The target is an HD/PDEase domain-containing protein from Bacteroidota.

Target sequence: MDTALALQQVKEFAAMAHNGQQRKYSPEPFIAHPVRVMEMCSLFNTELPVLAAALLHDVLEDTDVDQNELKQFLQTVMNENEAQQTEELVVELTDVYSKQRNPTWNRNKRKQMEADRIEKTSADAQTVKYADIIDNCKGIVEQDPEFANRFLRECSVLLKRMPKGNPDLYRRATDTVNVCLLKLIEIE

Starting minibinder: MAKRPLTKEERKLGWKVFRRLMAMPAEFRERNGSITREDYERLKEELYPQLTPEEREVWEAVFP

Folding the sequences together gives this model.
């Protein structure tokens, strides 16, 4: 009950933060993506910080909400320990070596630095990232095969660097990426 | 399900409304000792008529 209310409030916060954003190849509102990521994680973990972090995982990266604003919000809907755990997970899930912050670095360098960082993230953060990868892979081969090839190869490399998360979800993510890569080969 | 994106000015207004909504559960919890999901939905029903027409448009654009 308390978890359900907190998650509802977190979902509403994320919806407000992401308002005005859409997925590139879908008319759905952007909030649909983090909801699916949270739902996928909930099959394997019911702890509030993990599920809240799944809902919030793109907020610091993709919106005008900053870390202090996120912290203040979390403290209104969950206890201090839960808020701190959630904030830490969202920070772990936020890219550090972005093009915006490192404009003189090429893509390969930025992705290598992110892979090195992600290797050190928590098991729970890696679990959320597995679900994120699975959701991002949906339909990508059909919609944008050239981008899909680059994205899927990057995901394959990244997954090798983050084996600590939920093992069943890890296998799902690996299988999803491999199936998509096979689809690309068959199209060519 | 077809929600429209907000303008920059509408986003500012939406955050103002959202902050009001988040204050209500804290006050309710202090007064009553706890809050349920049903209480929260009732609080939203109480807030909605207090919104201006512009605030209601923002609310409808973000929340189904």
């Amino acid at each position: 009950m308390d978890t359900a209310l907190a998650l509802q409030q977190v979902k509403e916060f994320a919806a407000m933060a992401h308002n005005g954003q859409q997925r590139k190849y879908s008319p759905e509102p952007f909030i649909a993506h983090p909801v699916r990521v949270m739902e996928m994680c909930s099959l394997f973990n019911t702890e509030l910080p993990v599920l809240a972090a799944a809902l919030l995982h793109d907020v610091l990266e993709d919106t005008d909400v900053d870390q202090n604003e996120l912290k203040q919000f979390l403290q209104t809907v969950m206890n201090e320990n839960e808020a701190q755990q959630t904030e830490e997970l969202v920070v772990e899930l936020t890219d550090v070596y972005s093009k915006q912050r490192n404009p003189t670095w090429n893509r390969n360098k930025r992705k290598q630095m992110e892979a090195d960082r992600i290797e050190k993230t928590s098991a729970d953060a890696q679990t959320v990232k597995y679900a994120d990868i699975i959701d991002n892979c949906k339909g990508i081969v059909e919609q944008d095969p050239e981008f899909a090839n680059r994205f899927l190869r990057e995901c394959s490399v990244l997954l090798k660097r983050m084996p600590k998360g939920n093992p069943d979800l890890y296998r799902r993510a690996t299988d999803t990426v491999n199936v998509c890569l096979l689809k690309l080969i068959e199209i060519e | 399900m077809a929600k429209r994106p907000l303008t920059k000015e509408e986003r500012k207004l939406g955050w103002k409304v959202f902050r009001r909504l988040m204050a209500m559960p804290a006050e309710f919890r202090e007064r009553n000792g706890s809050i349920t999901r049903e209480d929260y939905e009732r609080l939203k029903e109480e807030l909605y008529p207090q919104l201006t027409p512009e605030e209601r448009e923002v609310w409808e654009a973000v929340f189904p």

All structures and binding outcomes here are computed predictions, and none has been measured experimentally.

What does M22L do to the binder's first helix, where M22 rests against the target's Q9 and F73?

Prediction: The mutation is tolerated, with no clear change, and is not kept. Leucine holds on to F73 but loses Q9, which suggests that this contact matters little.

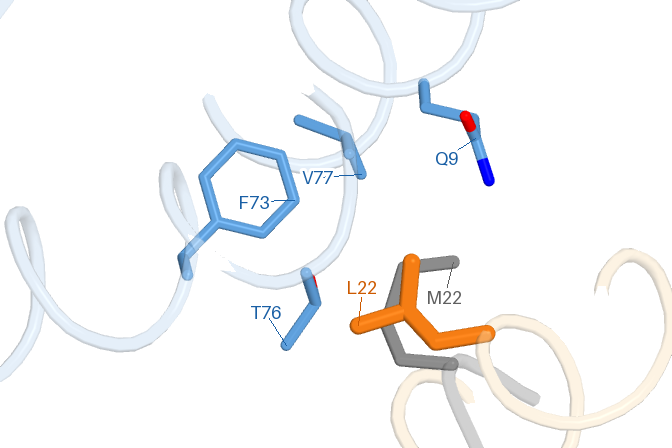
M22L near the target's Q9 and F73, with the old side chain gray, the new one orange and target residues blue. The close-ups each come from a single predicted structure, whose polar contacts are dashed; the discussion ignores those that don't recur across predictions.

How does F18W fare, given that F18, in the same helix, lies against the target's E12, F13 and F73?

Prediction: The variant is expected to be a weaker binder and is dropped. Tryptophan touches the same residues, but the binder's L6 loses its backbone hydrogen bond to the target's N19. The larger ring may shift how the binder sits.

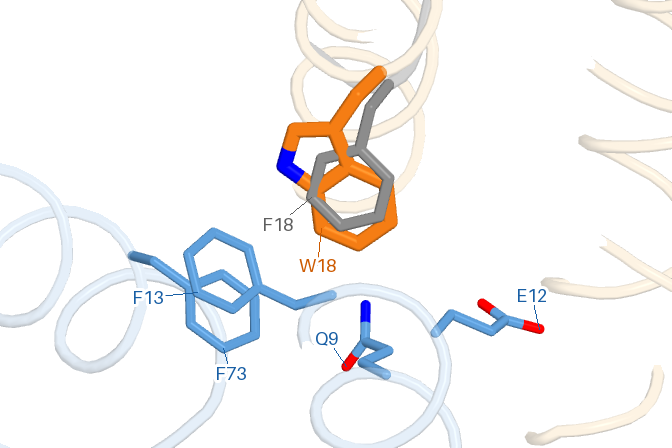
F18W beside the target's E12, F13 and F73.

What about R37L in the second helix, where arginine touches and hydrogen-bonds to the target's Q8?

Prediction: This is a predicted gain, and it becomes the best design so far. Leucine packs against the target's L5 as well as Q8. That nonpolar contact seems to outweigh the loss of hydrogen bonds from both R37 and the binder's L6.

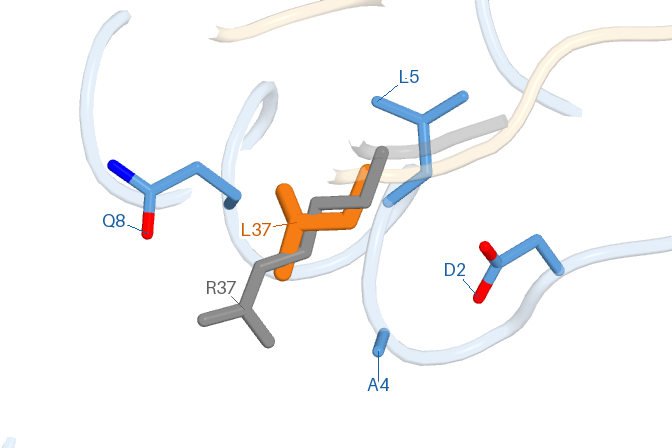
R37L beside the target's L5 and Q8.

What follows from L6Y+L37R? The binder's L6, in the opening loop, touches the target's N19, while L37 covers its L5 and Q8.

Prediction: The pair is predicted to be very damaging and is discarded. Y6 contacts the target's N19 and G20 and hydrogen-bonds to the N19 backbone, but R37 only grazes D2 and Q8. Undoing the leucine's packing probably explains part of the loss.

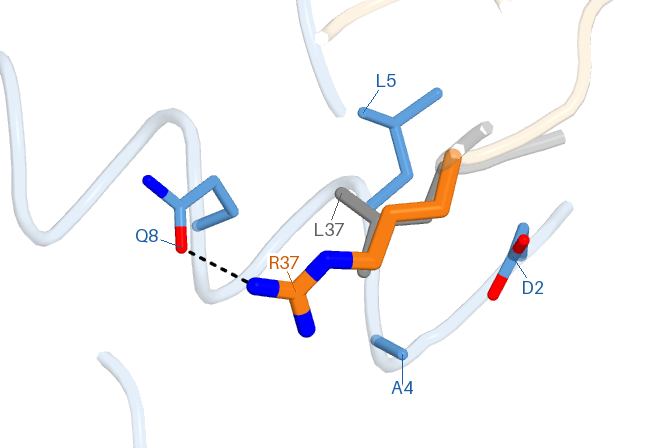
L37R near the target's D2, L5 and Q8.

How does W15M+F28Y change the first helix? W15 spans the target's F13, M16, A17 and V65, whereas F28 has no lasting contact.

Prediction: A large predicted loss rules this variant out. Methionine misses V65, Y28 stays off the target, and the binder's R11 loses its hydrogen bond to the target's N19 backbone. Removing the broad ring is the likelier cause, though the mutations are not separated.

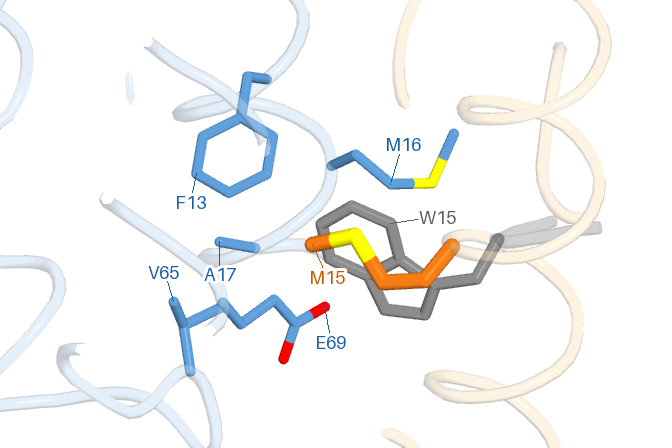
W15M among the target's F13, M16, A17 and V65.

What happens with K44E, which reverses the charge of a second-helix lysine salt-bridged to the target's E12?

Prediction: The change is predicted to be neutral, and K44 stays. E44 brings a like charge close to E12, while the binder's E41 is no longer near it. One repulsion may replace another, and the salt bridge appears dispensable.

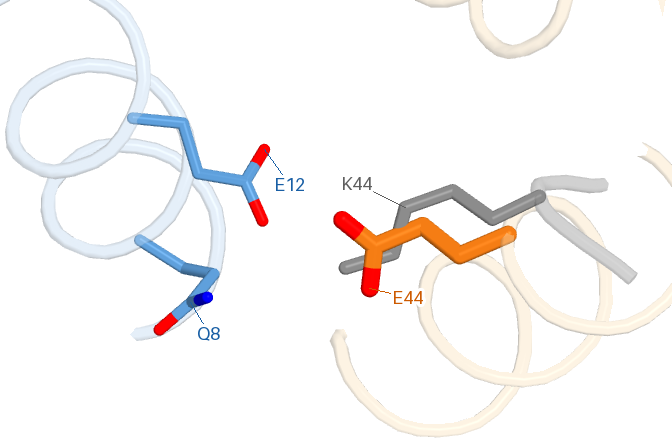
K44E near the target's Q8 and E12.

What is the effect of V62S in the third helix, where valine meets the target's A15, M16 and N19?

Prediction: Serine is predicted to be tolerated, with no advantage, so valine remains. It keeps the M16 contact and hydrogen-bonds to N19, perhaps making up for the lost packing.

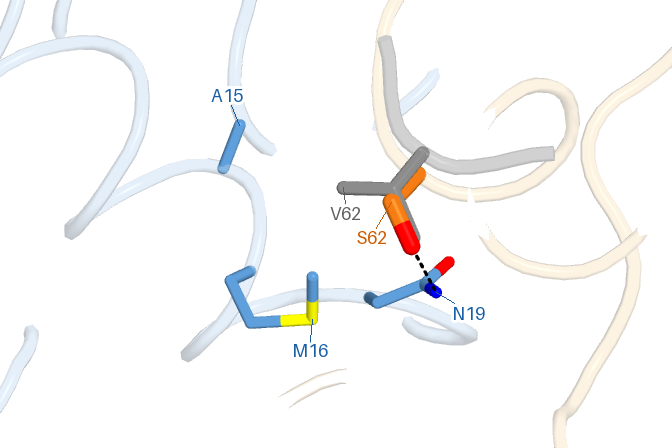
V62S beside the target's A15, M16 and N19.

Where does L37A+F63Q lead? L37 packs against the target's L5 and Q8, and F63, in the binder's tail, against its E12 and M16.

Prediction: This is expected to be a weaker binder and is set aside. Alanine merely brushes the target's D2 and L5, and glutamine makes no stable contact. Both mutations remove nonpolar surface, so either could be responsible.

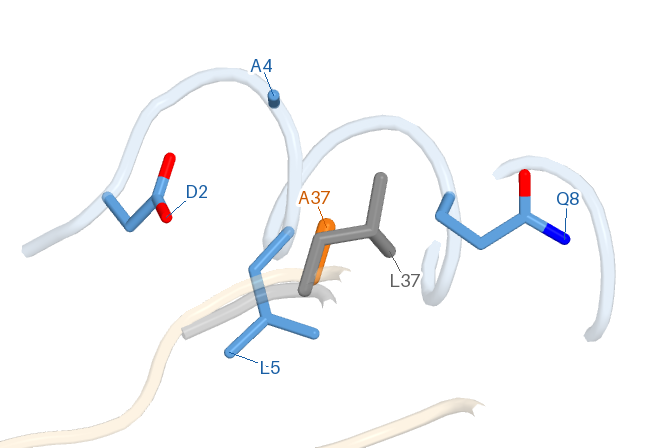
L37A near the target's D2, L5 and Q8.

What does Y40F do in the second helix? Y40 lies across the target's L5, Q8, Q9 and E12 and hydrogen-bonds to E12.

Prediction: The result is a predicted loss, so tyrosine stays. Phenylalanine preserves the packing but lacks the hydroxyl, which points to the hydrogen bond with E12 as valuable.

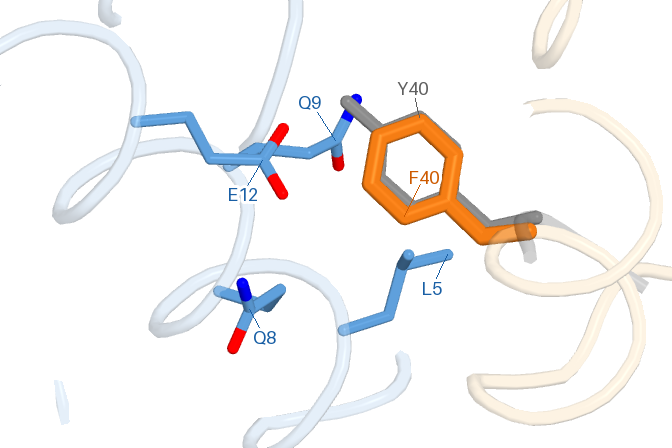
Y40F against the target's L5, Q8, Q9 and E12.

How does P5A+R19Y fare? P5, in the opening loop, skims the target's G20, and R19, in the first helix, has no persistent contact.

Prediction: The pair is predicted to be advantageous and becomes the best design so far. A5 lightly touches the target's N19 and G20, and Y19 its F13, E69 and F73. The binder's A2 now contacts the target's Q22 and forms a backbone hydrogen bond with P27. The binder's R4 backbone bonds to the target's N19, though R11 loses its bond there. Removing proline may let the loop settle, but tyrosine could contribute too.

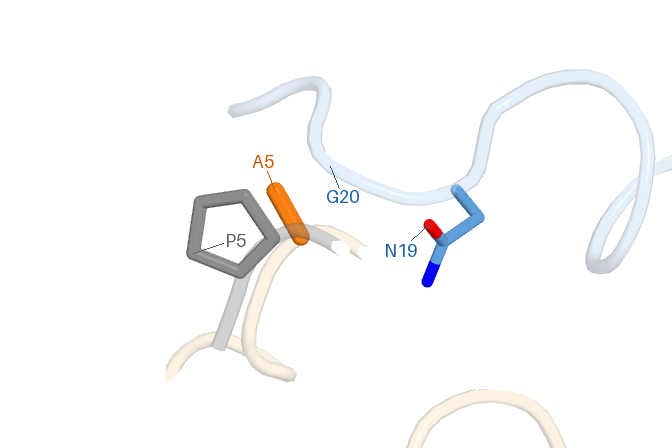
P5A near the target's N19 and G20.

What about A2G+Y40H? The binder's A2 engages the target's Q22 and P27, and Y40 covers the stretch from its L5 to E12.

Prediction: This variant is expected to be a much weaker binder and is dropped. Glycine loses steady contact. Histidine still hydrogen-bonds to E12 but packs only against L5. A looser loop and a smaller ring may both be costly.

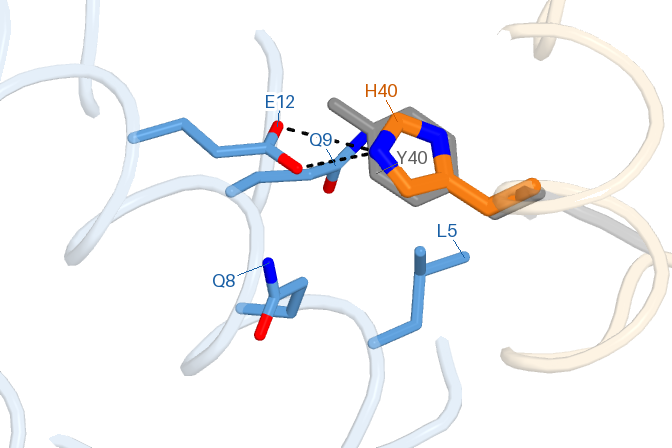
Y40H near the target's L5, Q8, Q9 and E12.

What comes of R11M+M22F in the first helix? R11 forms a salt bridge with the target's D64 and hydrogen-bonds to its M16 backbone, while M22 touches its Q9.

Prediction: The predicted loss is large, and neither mutation is kept. M11 only packs against M16, and the binder's A2 and R4 lose their contacts. F22 adds the target's F13 and F73. Losing arginine's polar interactions is a plausible cause, but the bulkier F22 could also displace the binder.

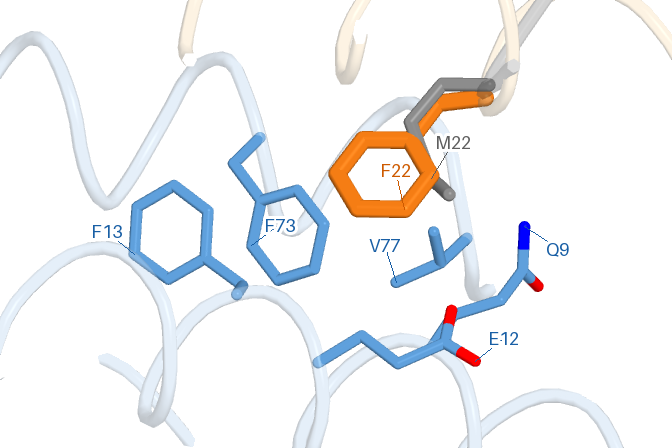
M22F beside the target's Q9, F13 and F73.

How does R29E+Y40T behave? R29, in the first helix, grazes the target's M1 and L5, and Y40 contacts its L5, Q8, Q9 and E12.

Prediction: The combination is predicted to be severely damaging and is discarded. E29 just brushes M1, while T40 retains only L5, and the binder's A2 and L6 lose interactions. Threonine is probably too short to replace tyrosine, although the charge reversal may contribute.

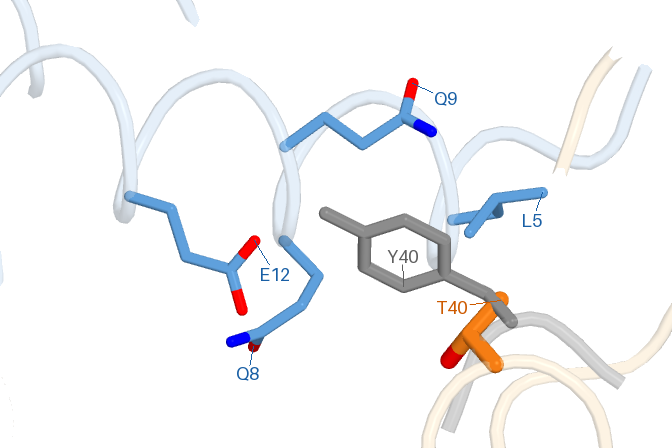
Y40T near the target's L5, Q8, Q9 and E12.

What does K3N+I35V do to the binder's loops? K3 makes glancing contact with the target's P29, and I35 rests on its L5.

Prediction: A predicted gain makes this the best design so far. N3 hydrogen-bonds to the backbone of the target's G20 and Q21 and packs against G20 and P29. V35 keeps L5, and the binder's Y19 settles against F73. The binder's A2 contacts and R11's bond to M16 disappear. Asparagine's amide suits exposed backbone and may drive the gain, but it is not tested alone.

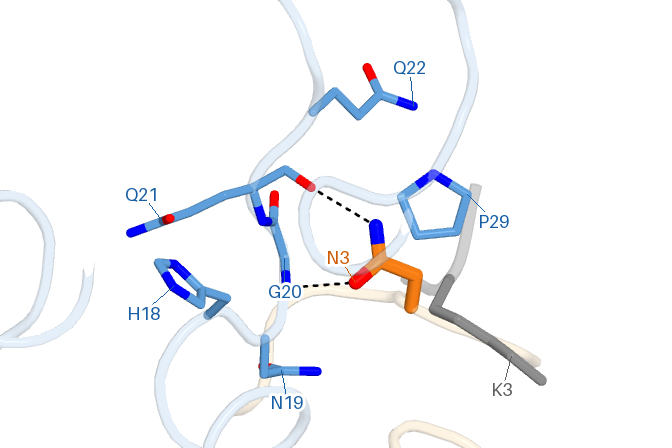
K3N beside the target's G20, Q21 and P29.

What does L6Y do by itself, given that L6 touches the target's N19 and bonds to it through the backbone?

Prediction: It is predicted to be damaging, so leucine stays. Tyrosine touches N19 without that bond, and the binder's N3 loses its hold on the target's G20 and Q21, although R11 gains bonds to the A17 and N19 backbone. The ring may unsettle the loop, which would also fit the L6Y+L37R result.

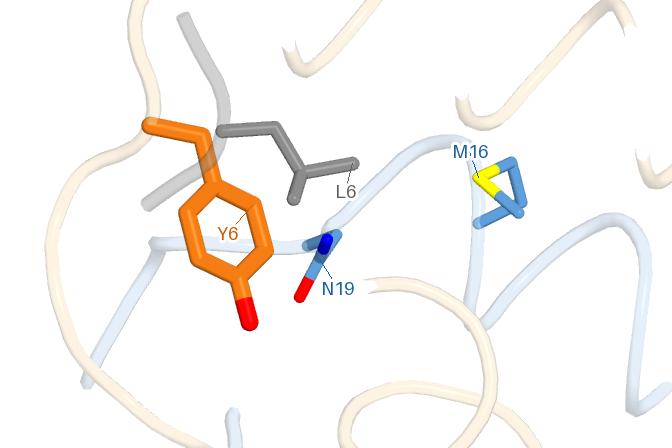
L6Y near the target's M16 and N19.

How does W15Y+Y40N fare? W15 covers the target's F13, M16, A17 and V65, and Y40 its L5, Q8, Q9 and E12.

Prediction: The variant is expected to be a far weaker binder and is not kept. Y15 reaches only F13 and M16, and N40 only L5. The binder's N3 loses its hydrogen bonds, while A2 regains its contacts. Shrinking both aromatic side chains probably removes too much packing.

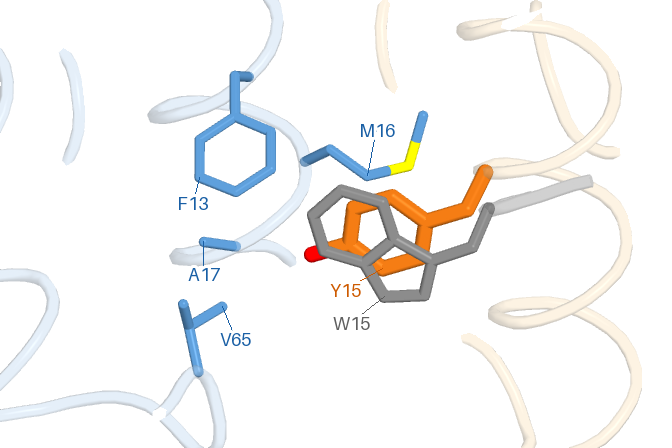
W15Y among the target's F13, M16, A17 and V65.

The best design overall carries K3N+P5A+R19Y+I35V+R37L. It is expected to be a much stronger binder than the start, and its interface is predicted with confidence.

Final sequence: MANRALTKEERKLGWKVFYRLMAMPAEFRERNGSVTLEDYERLKEELYPQLTPEEREVWEAVFP

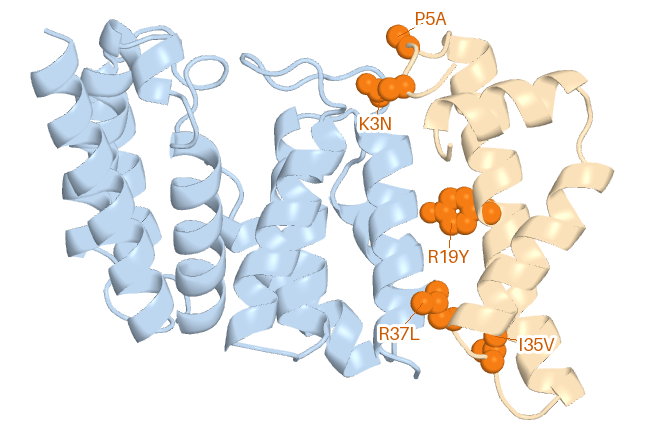
The final complex, with the target pale blue, the binder pale orange and side chains that differ from the start as orange spheres.

What does this target want from a binder?

The predictions favor aromatic side chains on the target's helical face: W15 over F13, M16, A17 and V65, F18 against F13 and F73, and Y40 along L5 to E12, with its hydroxyl bonded to E12. Leucine at binder position 37 suits the target's L5 and Q8. The target's N19 to Q21 loop appears to favor hydrogen bonds from the binder's N3 and the backbone of R4 and L6. R11 pairs with the target's D64, though support for R11, W15 and N3 comes only from paired mutations.

Binder positions 44 and 62 tolerate the swaps tried, as position 22 does leucine. The predictions argue against larger rings at positions 6 and 18, arginine at 37, any of the replacements tried at 40 and, less certainly, smaller side chains at 15, 37 and 63.